The target is a helix-turn-helix transcriptional regulator from a Candidatus Bathyarchaeota archaeon.

Target sequence: MEENLKKEIVQHITKNLLDIQILRIINKQPTWGYQIKKQIEAMSGLKIRHGALYPLLQKLENKGLITSQKQQQGKRTRKMYTLTEKEKNT

Starting nanobody, numbered sequentially along its chain: QVQLVETGGGLVQPGGSLRLSCTASGFTYRTTAWTWYRQAPGKQRELVAVIGYNPSRKNYTDSVRGRFTISRDNTKNMVYLQMNSLKPEDTAVYYCNVHKSKSWGQGTQVTVSS

All structures and binding outcomes here are computer predictions, not measurements.

## Mutant 1

What does Arg30→Trp, in the binder's CDR1, do to the starting design?

Result: It is expected to hurt. A flexible, charged side chain becomes a bulky aromatic one, but neither version can be placed reliably on the target, so contacts offer no explanation. The starting design remains the running best.

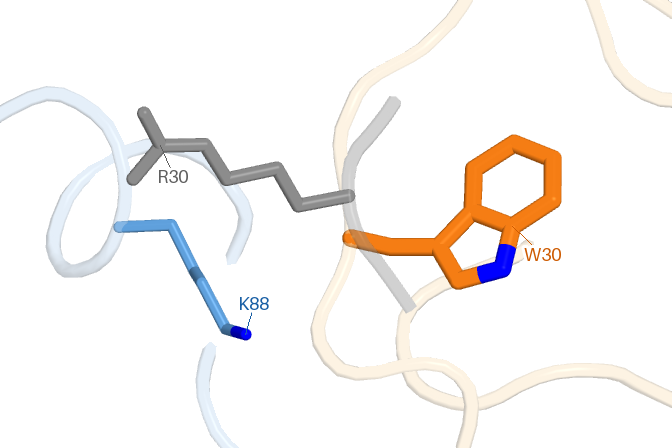
Arg30→Trp near target Lys88, with the old binder laid onto the new pose, the old side chain in gray, the new in orange and the target's residue in blue. These views use one predicted model apiece and draw its polar contacts as dashes; the discussion ignores those that don't recur across predictions.

## Mutant 2

How does Tyr29→Arg + Thr31→Met + Asn59→Val, spanning CDR1 and CDR2, compare with the start?

Result: The calculation disfavors it. CDR1 gains a positive charge and two polar side chains turn hydrophobic, yet the binding geometry stays uncertain and no single mutation can be blamed.

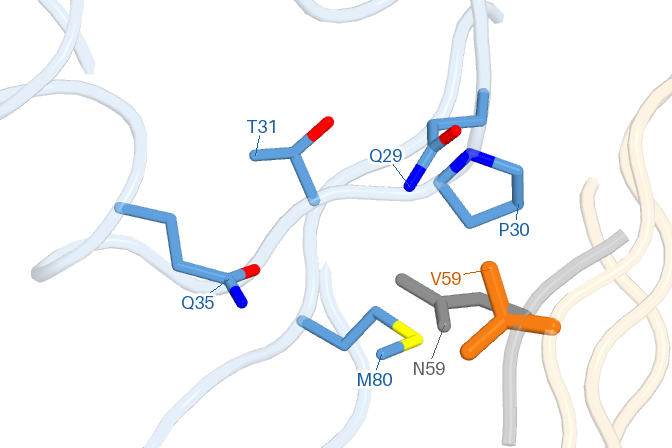
Asn59→Val among target Gln29, Pro30, Thr31, Gln35 and Met80.

## Mutant 3

What happens when CDR1 receives Thr31→Lys + Ala33→Pro?

Result: This mutant is expected to be a stronger binder and becomes the running best. The nanobody now has a credible position on the target. Its Lys31 lies against target Glu85, an acidic loop residue, and its Pro33 rests on target Thr67, Thr82 and Thr84. Lysine plausibly suits the negative charge, while proline's compact ring may fit the threonines and stiffen CDR1. Their separate contributions are unknown.

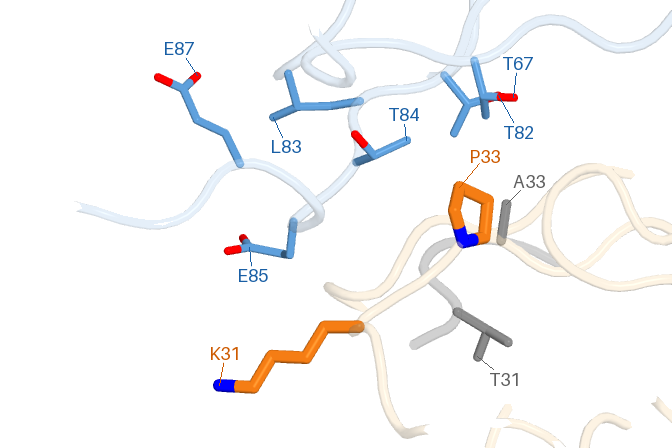
Thr31→Lys + Ala33→Pro with target Thr67, Thr82, Thr84 and Glu85.

## Mutant 4

Gly52→Ala adds one methyl group to CDR2. What is its effect?

Result: The mutation is computed to be favorable and is kept. Binder Gly52 only grazes target Thr82, whereas alanine lightly touches both Thr82 and its strand neighbor Leu83. The methyl may fill a small gap, or replacing glycine may steady the backbone.

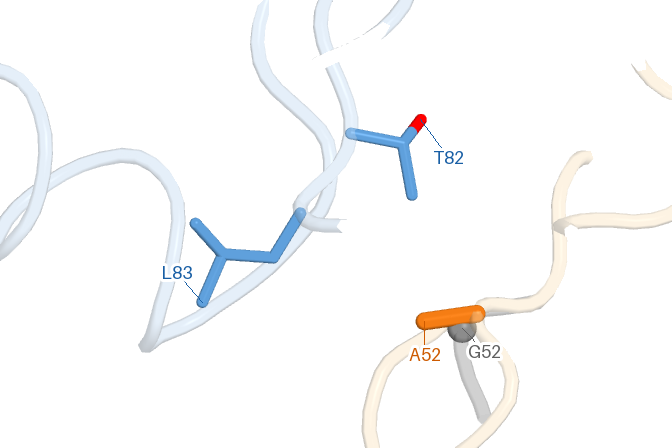
Gly52→Ala beside target Thr82 and Leu83.

## Mutant 5

How does the binder fare with Tyr29→Lys + Asn59→Met, in CDR1 and CDR2?

Result: A weaker binder is expected, and the pair is dropped. Binder position 29 has no lasting contact either way. Binder Asn59 sits against target Pro30 and Met80 and hydrogen-bonds to the Pro30 backbone. Methionine keeps that packing and reaches target Trp32, but gives up the bond. That loss may be the cost, even though binder His99 gains a hydrogen bond to the backbone of target Ser68.

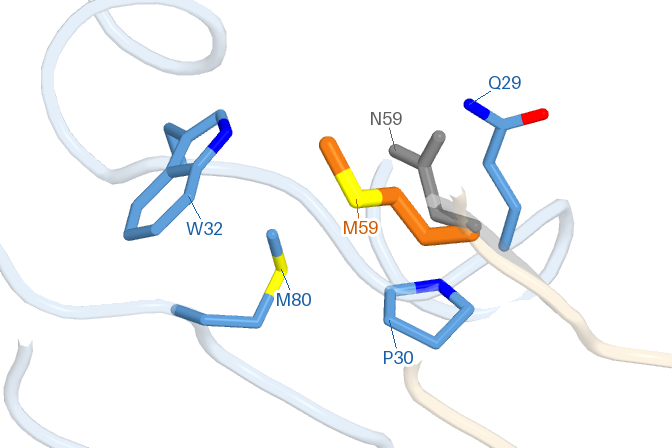
Asn59→Met with target Gln29, Pro30, Trp32 and Met80.

## Mutant 6

In CDR3, what follows from His99→Pro?

Result: Proline is favored by the calculation and joins the running best. Binder His99 both leans on and hydrogen-bonds to Thr67, on a target strand, while Pro99 keeps only the packing. The contacts alone do not explain the gain. Proline restricts the backbone, so it may hold CDR3 in a shape worth more than the hydrogen bond.

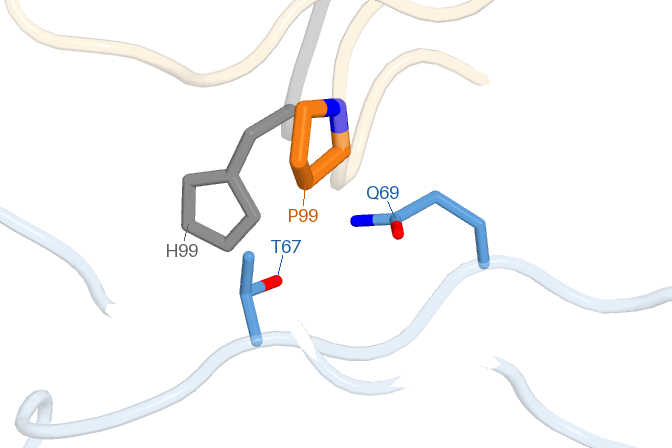
His99→Pro next to target Thr67 and Gln69.

## Mutant 7

What comes of changing all three CDRs with Thr35→His + Lys58→Gln + Pro99→Tyr?

Result: The combination is expected to hurt and is not kept. Binder His35 meets target Gln69 more fully than threonine does, Tyr99 adds target Thr84 to the Thr67 contact, and position 58 still skims target Gln29 and Pro30. In the binder's framework, Leu47 trades target Trp32 for Gln69, and Thr61 gains a hydrogen bond to target Gln71. The additions may not repay the loss of the Trp32 contact or of proline's rigidity.

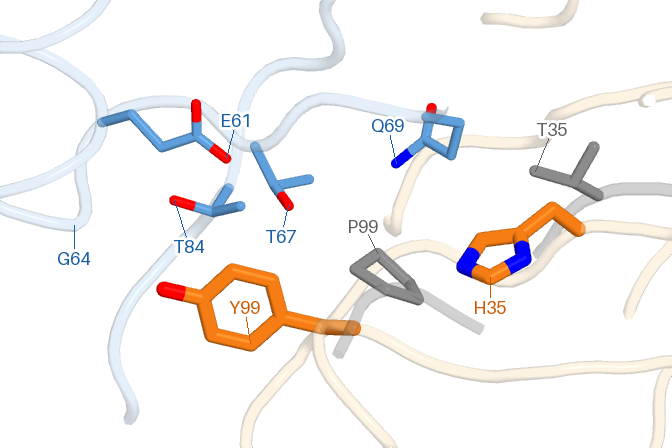
Thr35→His + Pro99→Tyr with target Glu61, Thr67, Gln69 and Thr84.

## Mutant 8

Which way does Thr35→Asn + Tyr53→Lys, in CDR1 and CDR2, move the prediction?

Result: The pair is computed to be strongly unfavorable and is set aside. Binder Lys53 forms a salt bridge with target Glu85, which tyrosine only brushes, and binder Asn35 presses closer to target Gln69. Elsewhere, however, binder Pro33 loses target Thr67 and binder Leu47 leaves target Trp32. A salt bridge must compete with water, and this one may be too little return for the disturbed packing.

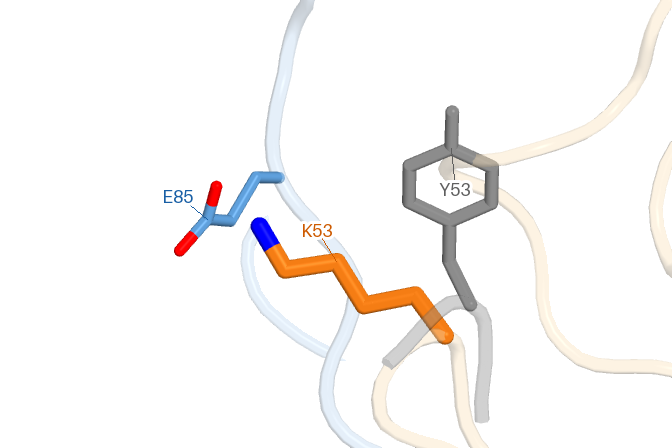
Tyr53→Lys beside target Glu85.

## Mutant 9

What if Lys31→Tyr + Pro99→Phe puts aromatic rings into CDR1 and CDR3?

Result: This is expected to be a much weaker binder, so the running best stands. Binder Tyr31 still touches target Glu85, but without a complementary charge. Binder Phe99 spreads from target Thr67 to Ser68, Gln69, Met80 and Thr82, and binder Lys100 gains a salt bridge to target Glu61. Meanwhile the binder's Pro33, Gln44 and Leu47 lose target Thr84, Gln72 and Met80, respectively. The large CDR3 ring may win its contacts by unseating other parts of the interface.

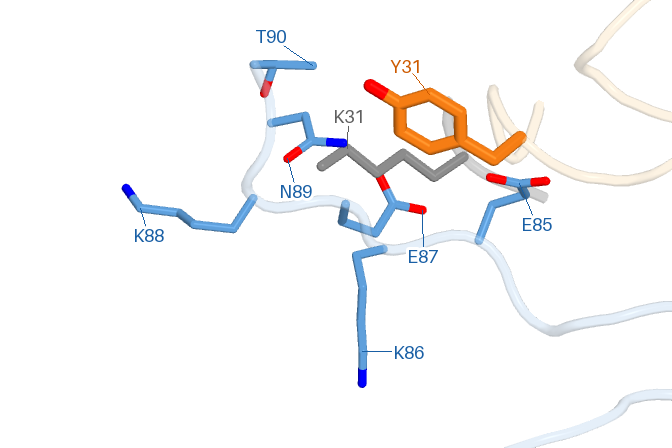
Lys31→Tyr with the target stretch from Glu85 to Thr90.

## Mutant 10

How do leucines compare with tyrosines in Tyr29→Leu + Tyr53→Leu, in CDR1 and CDR2?

Result: They are disfavored by the calculation, and both tyrosines stay. Binder position 29 loses a faint contact with target Glu87, while binder Leu53 settles against target Glu85, a poor chemical partner for a hydrocarbon. Binder Pro33 also parts from target Thr67, as in mutant 8, which may contribute.

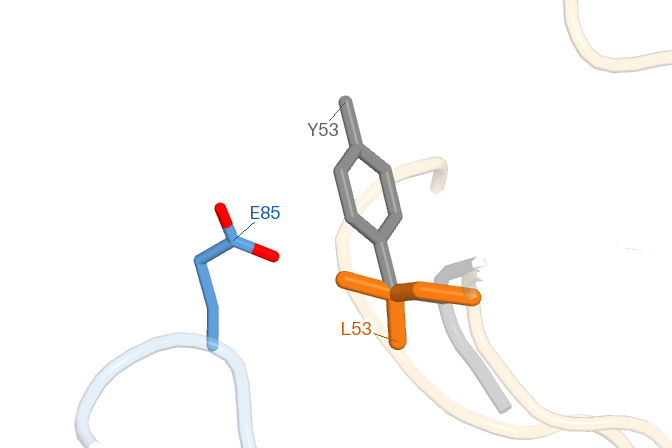
Tyr53→Leu beside target Glu85.

## Mutant 11

Does a negative charge in CDR1, from Tyr29→Asp, make a difference?

Result: Predicted binding is about the same, and the mutation is not adopted. Binder Tyr29 hardly reaches target Glu87. Aspartate places a like charge near that glutamate, and binder Pro33 loses target Thr84. Neither seems costly, which suggests that both contacts are peripheral.

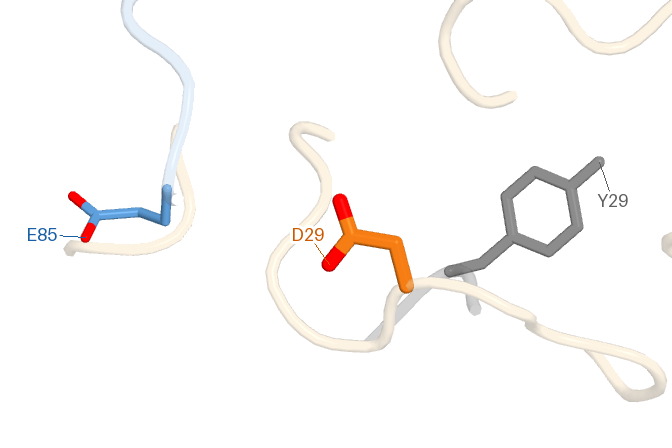
Tyr29→Asp with target Glu85.

## Mutant 12

What does another CDR1 proline, Thr28→Pro, bring?

Result: It is expected neither to help nor to hurt, so threonine stays. Binder Thr28 has only a glancing contact with target Glu87, and proline has no persistent one. There appears to be little at stake here.

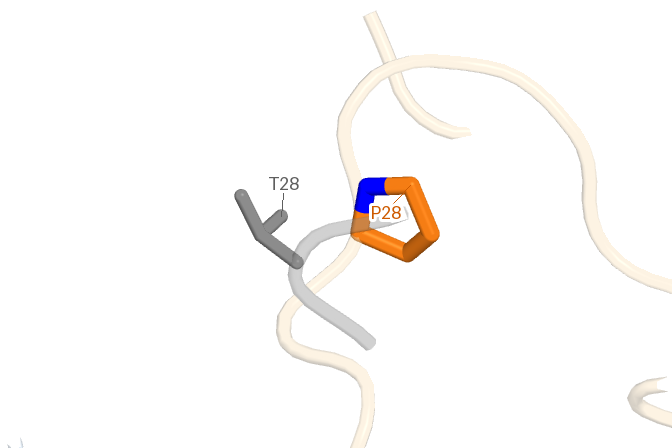
Thr28→Pro, with the old binder laid onto the new pose and no target residue near enough to draw.

## Mutant 13

How does the design respond to Ala52→Met + Tyr53→Phe, side by side in CDR2?

Result: The calculation strongly disfavors the pair, and it is discarded. Binder position 52 swaps its light contact with target Thr82 and Leu83 for packing against Pro30, and Phe53 no longer reaches target Glu85. The nanobody shifts, gaining framework hydrogen bonds to target Gln69 and Gln71, while its Lys31 loses target Glu85 and its Pro33 loses target Thr67 and Thr82. Methionine may be too long for the space alanine occupies, levering CDR1 away.

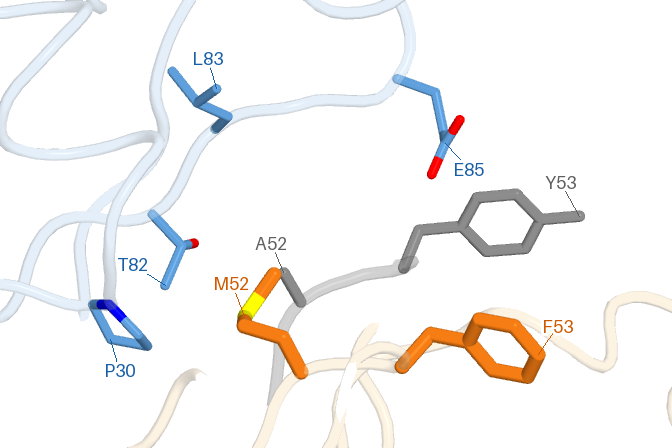
Ala52→Met + Tyr53→Phe with target Pro30, Thr82, Leu83 and Glu85.

## Mutant 14

What is the effect of Pro99→Leu alone in CDR3?

Result: Leucine is computed to be unfavorable, so proline is retained. Binder position 99 gives up target Thr67 and merely grazes Thr84, although binder Thr61 gains a hydrogen bond to target Gln71. Being nonpolar is apparently not enough here. Proline's compact, constrained shape would also account for the histidine, tyrosine and phenylalanine results.

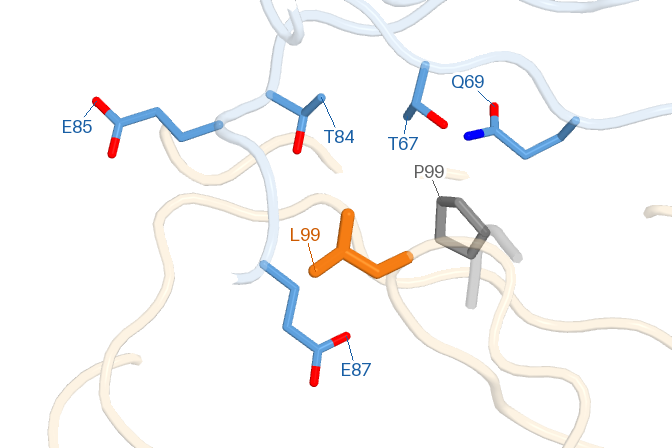
Pro99→Leu with target Thr67, Gln69 and Thr84.

## Mutant 15

Pro33→Leu + Arg57→Pro removes a proline from CDR1 and adds one to CDR2. What follows?

Result: A far weaker binder is expected, and neither mutation is kept. In the running best, Pro33 sits on target Thr67, Thr82 and Thr84, while Arg57 lies along target Lys28 and hydrogen-bonds to the backbone of target Asn27. The mutant cannot be positioned with confidence. Leucine may crowd the threonines, and proline has no hydrogen-bond donor, so two anchors may fail together.

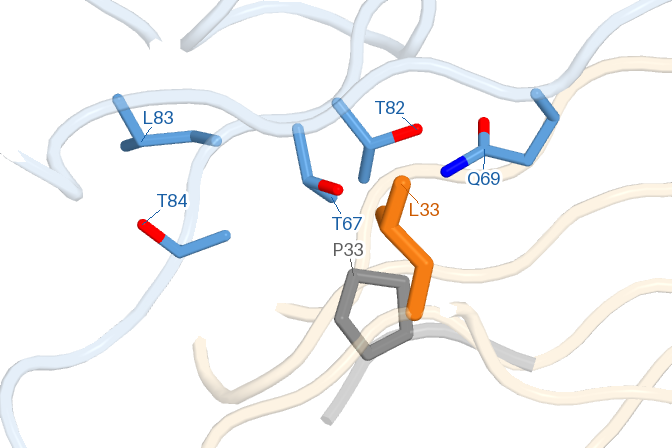
Pro33→Leu laid onto the earlier design's pose, with target Thr67, Gln69, Thr82, Leu83 and Thr84.

## Mutant 16

Where does Arg57→Lys + Lys58→Tyr + Ser101→Asn, in CDR2 and CDR3, leave the design?

Result: The set is expected to help and becomes part of the running best. Binder Lys57 preserves the hydrogen bond to the backbone of target Asn27 but no longer rests on target Lys28. Binder Tyr58 skims target Gln29 and Pro30 just as lysine does, and binder position 101 has no steady contact before or after. Binder Pro33 loses target Thr84. These contacts do not explain the gain, though less positive charge near target Lys28 could play a part.

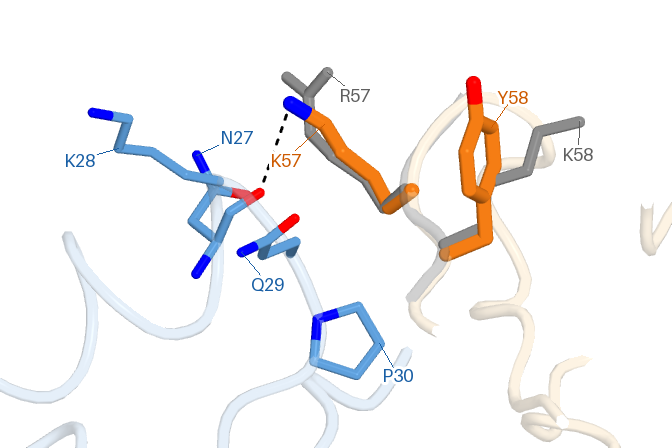
Arg57→Lys + Lys58→Tyr with target Asn27, Lys28, Gln29 and Pro30.

## Mutant 17

What happens when the new CDR2 tyrosine is replaced, Tyr58→Pro?

Result: The mutation is disfavored by the calculation, and tyrosine stays. Either residue only brushes target Gln29 and Pro30, but neighboring binder Lys57 loses its hydrogen bond to target Asn27, and binder Leu47 loses target Met80. Proline probably bends the local backbone, and new framework hydrogen bonds to target Gln71 do not appear to compensate.

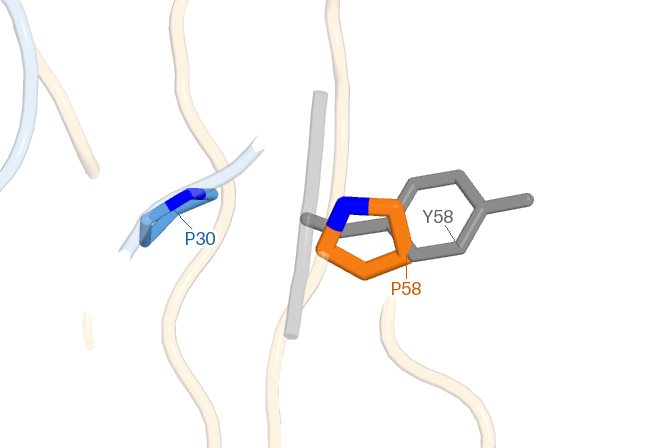
Tyr58→Pro near target Pro30.

## Mutant 18

How does a CDR1 carrying Tyr29→Asp + Lys31→Tyr + Pro33→Ala perform?

Result: It is computed to be unfavorable and is not carried forward. Binder position 29 has no stable contact in either form. Binder Tyr31 touches target Glu85 without lysine's charge, and binder Ala33 keeps target Thr82 but loses Thr67. Since aspartate alone makes little difference in mutant 11, the other two mutations are the likelier causes.

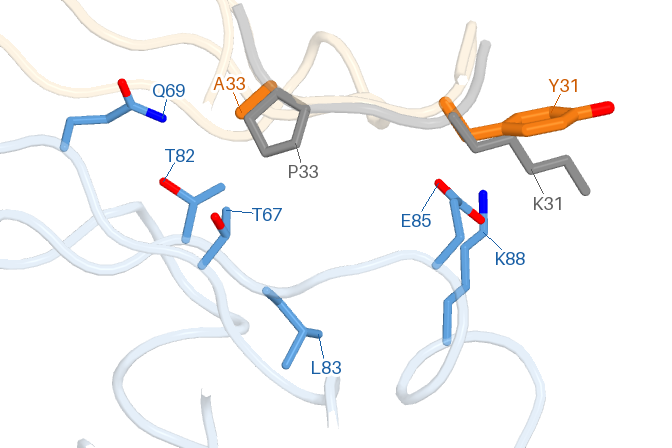
Lys31→Tyr + Pro33→Ala with target Thr67, Thr82, Glu85 and Lys88.

## Mutant 19

What does Pro33→Thr + Val50→Thr + Ala52→Tyr do across CDR1 and CDR2?

Result: It is expected to hurt greatly, leaving the running best unchanged. Beforehand, binder Pro33 contacts target Thr67 and Thr82, binder Val50 nestles against target Pro30 and Met80, and binder Ala52 just reaches target Thr82. Afterwards no dependable binding arrangement emerges. A looser CDR1, a hydroxyl against a nonpolar patch and a large ring in a small space are all possible reasons.

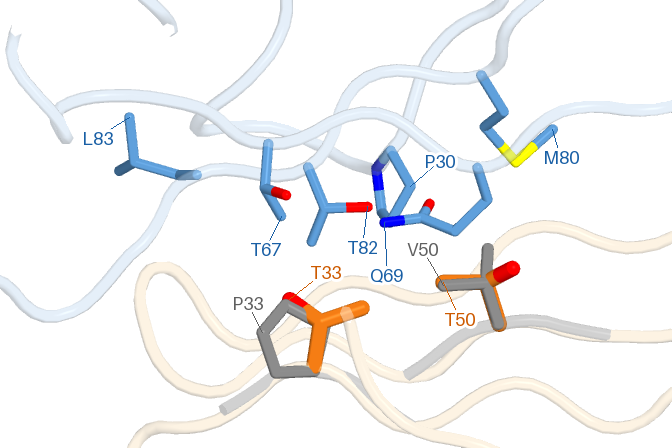
Pro33→Thr + Val50→Thr laid onto the earlier design's pose, with target Pro30, Thr67, Met80 and Thr82.

## What this target wants

The best design overall is mutant 16, which carries Thr31→Lys + Ala33→Pro + Gly52→Ala + Arg57→Lys + Lys58→Tyr + His99→Pro + Ser101→Asn. It is expected to be a much stronger binder than the start, and its interface is predicted with moderate confidence.

Final sequence: QVQLVETGGGLVQPGGSLRLSCTASGFTYRKTPWTWYRQAPGKQRELVAVIAYNPSKYNYTDSVRGRFTISRDNTKNMVYLQMNSLKPEDTAVYYCNVPKNKSWGQGTQVTVSS

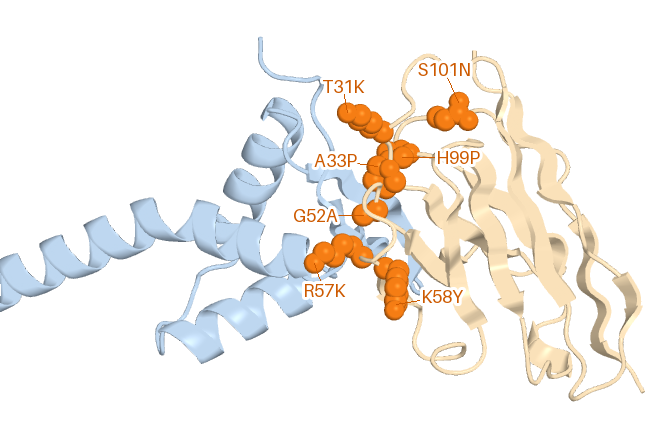
The final complex, with the target in pale blue, the binder in pale orange and the side chains that differ from the start as orange spheres.

The predictions favor compact residues against the target's strands: binder Pro33 on target Thr67 and Thr82, binder Pro99 on target Thr67, and a small alanine at binder position 52. Beside target Glu85, they favor keeping the binder's positive Lys31 and aromatic Tyr53.

The target's Pro30, Trp32 and Met80 form a nonpolar patch that appears to suit the binder's hydrophobic Leu47 and Val50, while binder Gln44 extends the interface to target Gln72. Hydrogen-bond donors are favored at binder positions 57 and 59, where lysine and asparagine reach the backbone of target Asn27 and Pro30, respectively. Support is most direct for the binder's Ala52 and Pro99, which single mutations isolate. Most other preferences are inferred from contacts and combined mutations.

The predictions argue against bulky residues at binder positions 52 and 99, proline at 58, and replacing Pro33, whereas positions 28 and 29 each tolerate the single mutation tried. They tend to favor preserving the existing packing and the bonds to the target's backbone over adding a salt bridge or a broader contact that displaces them.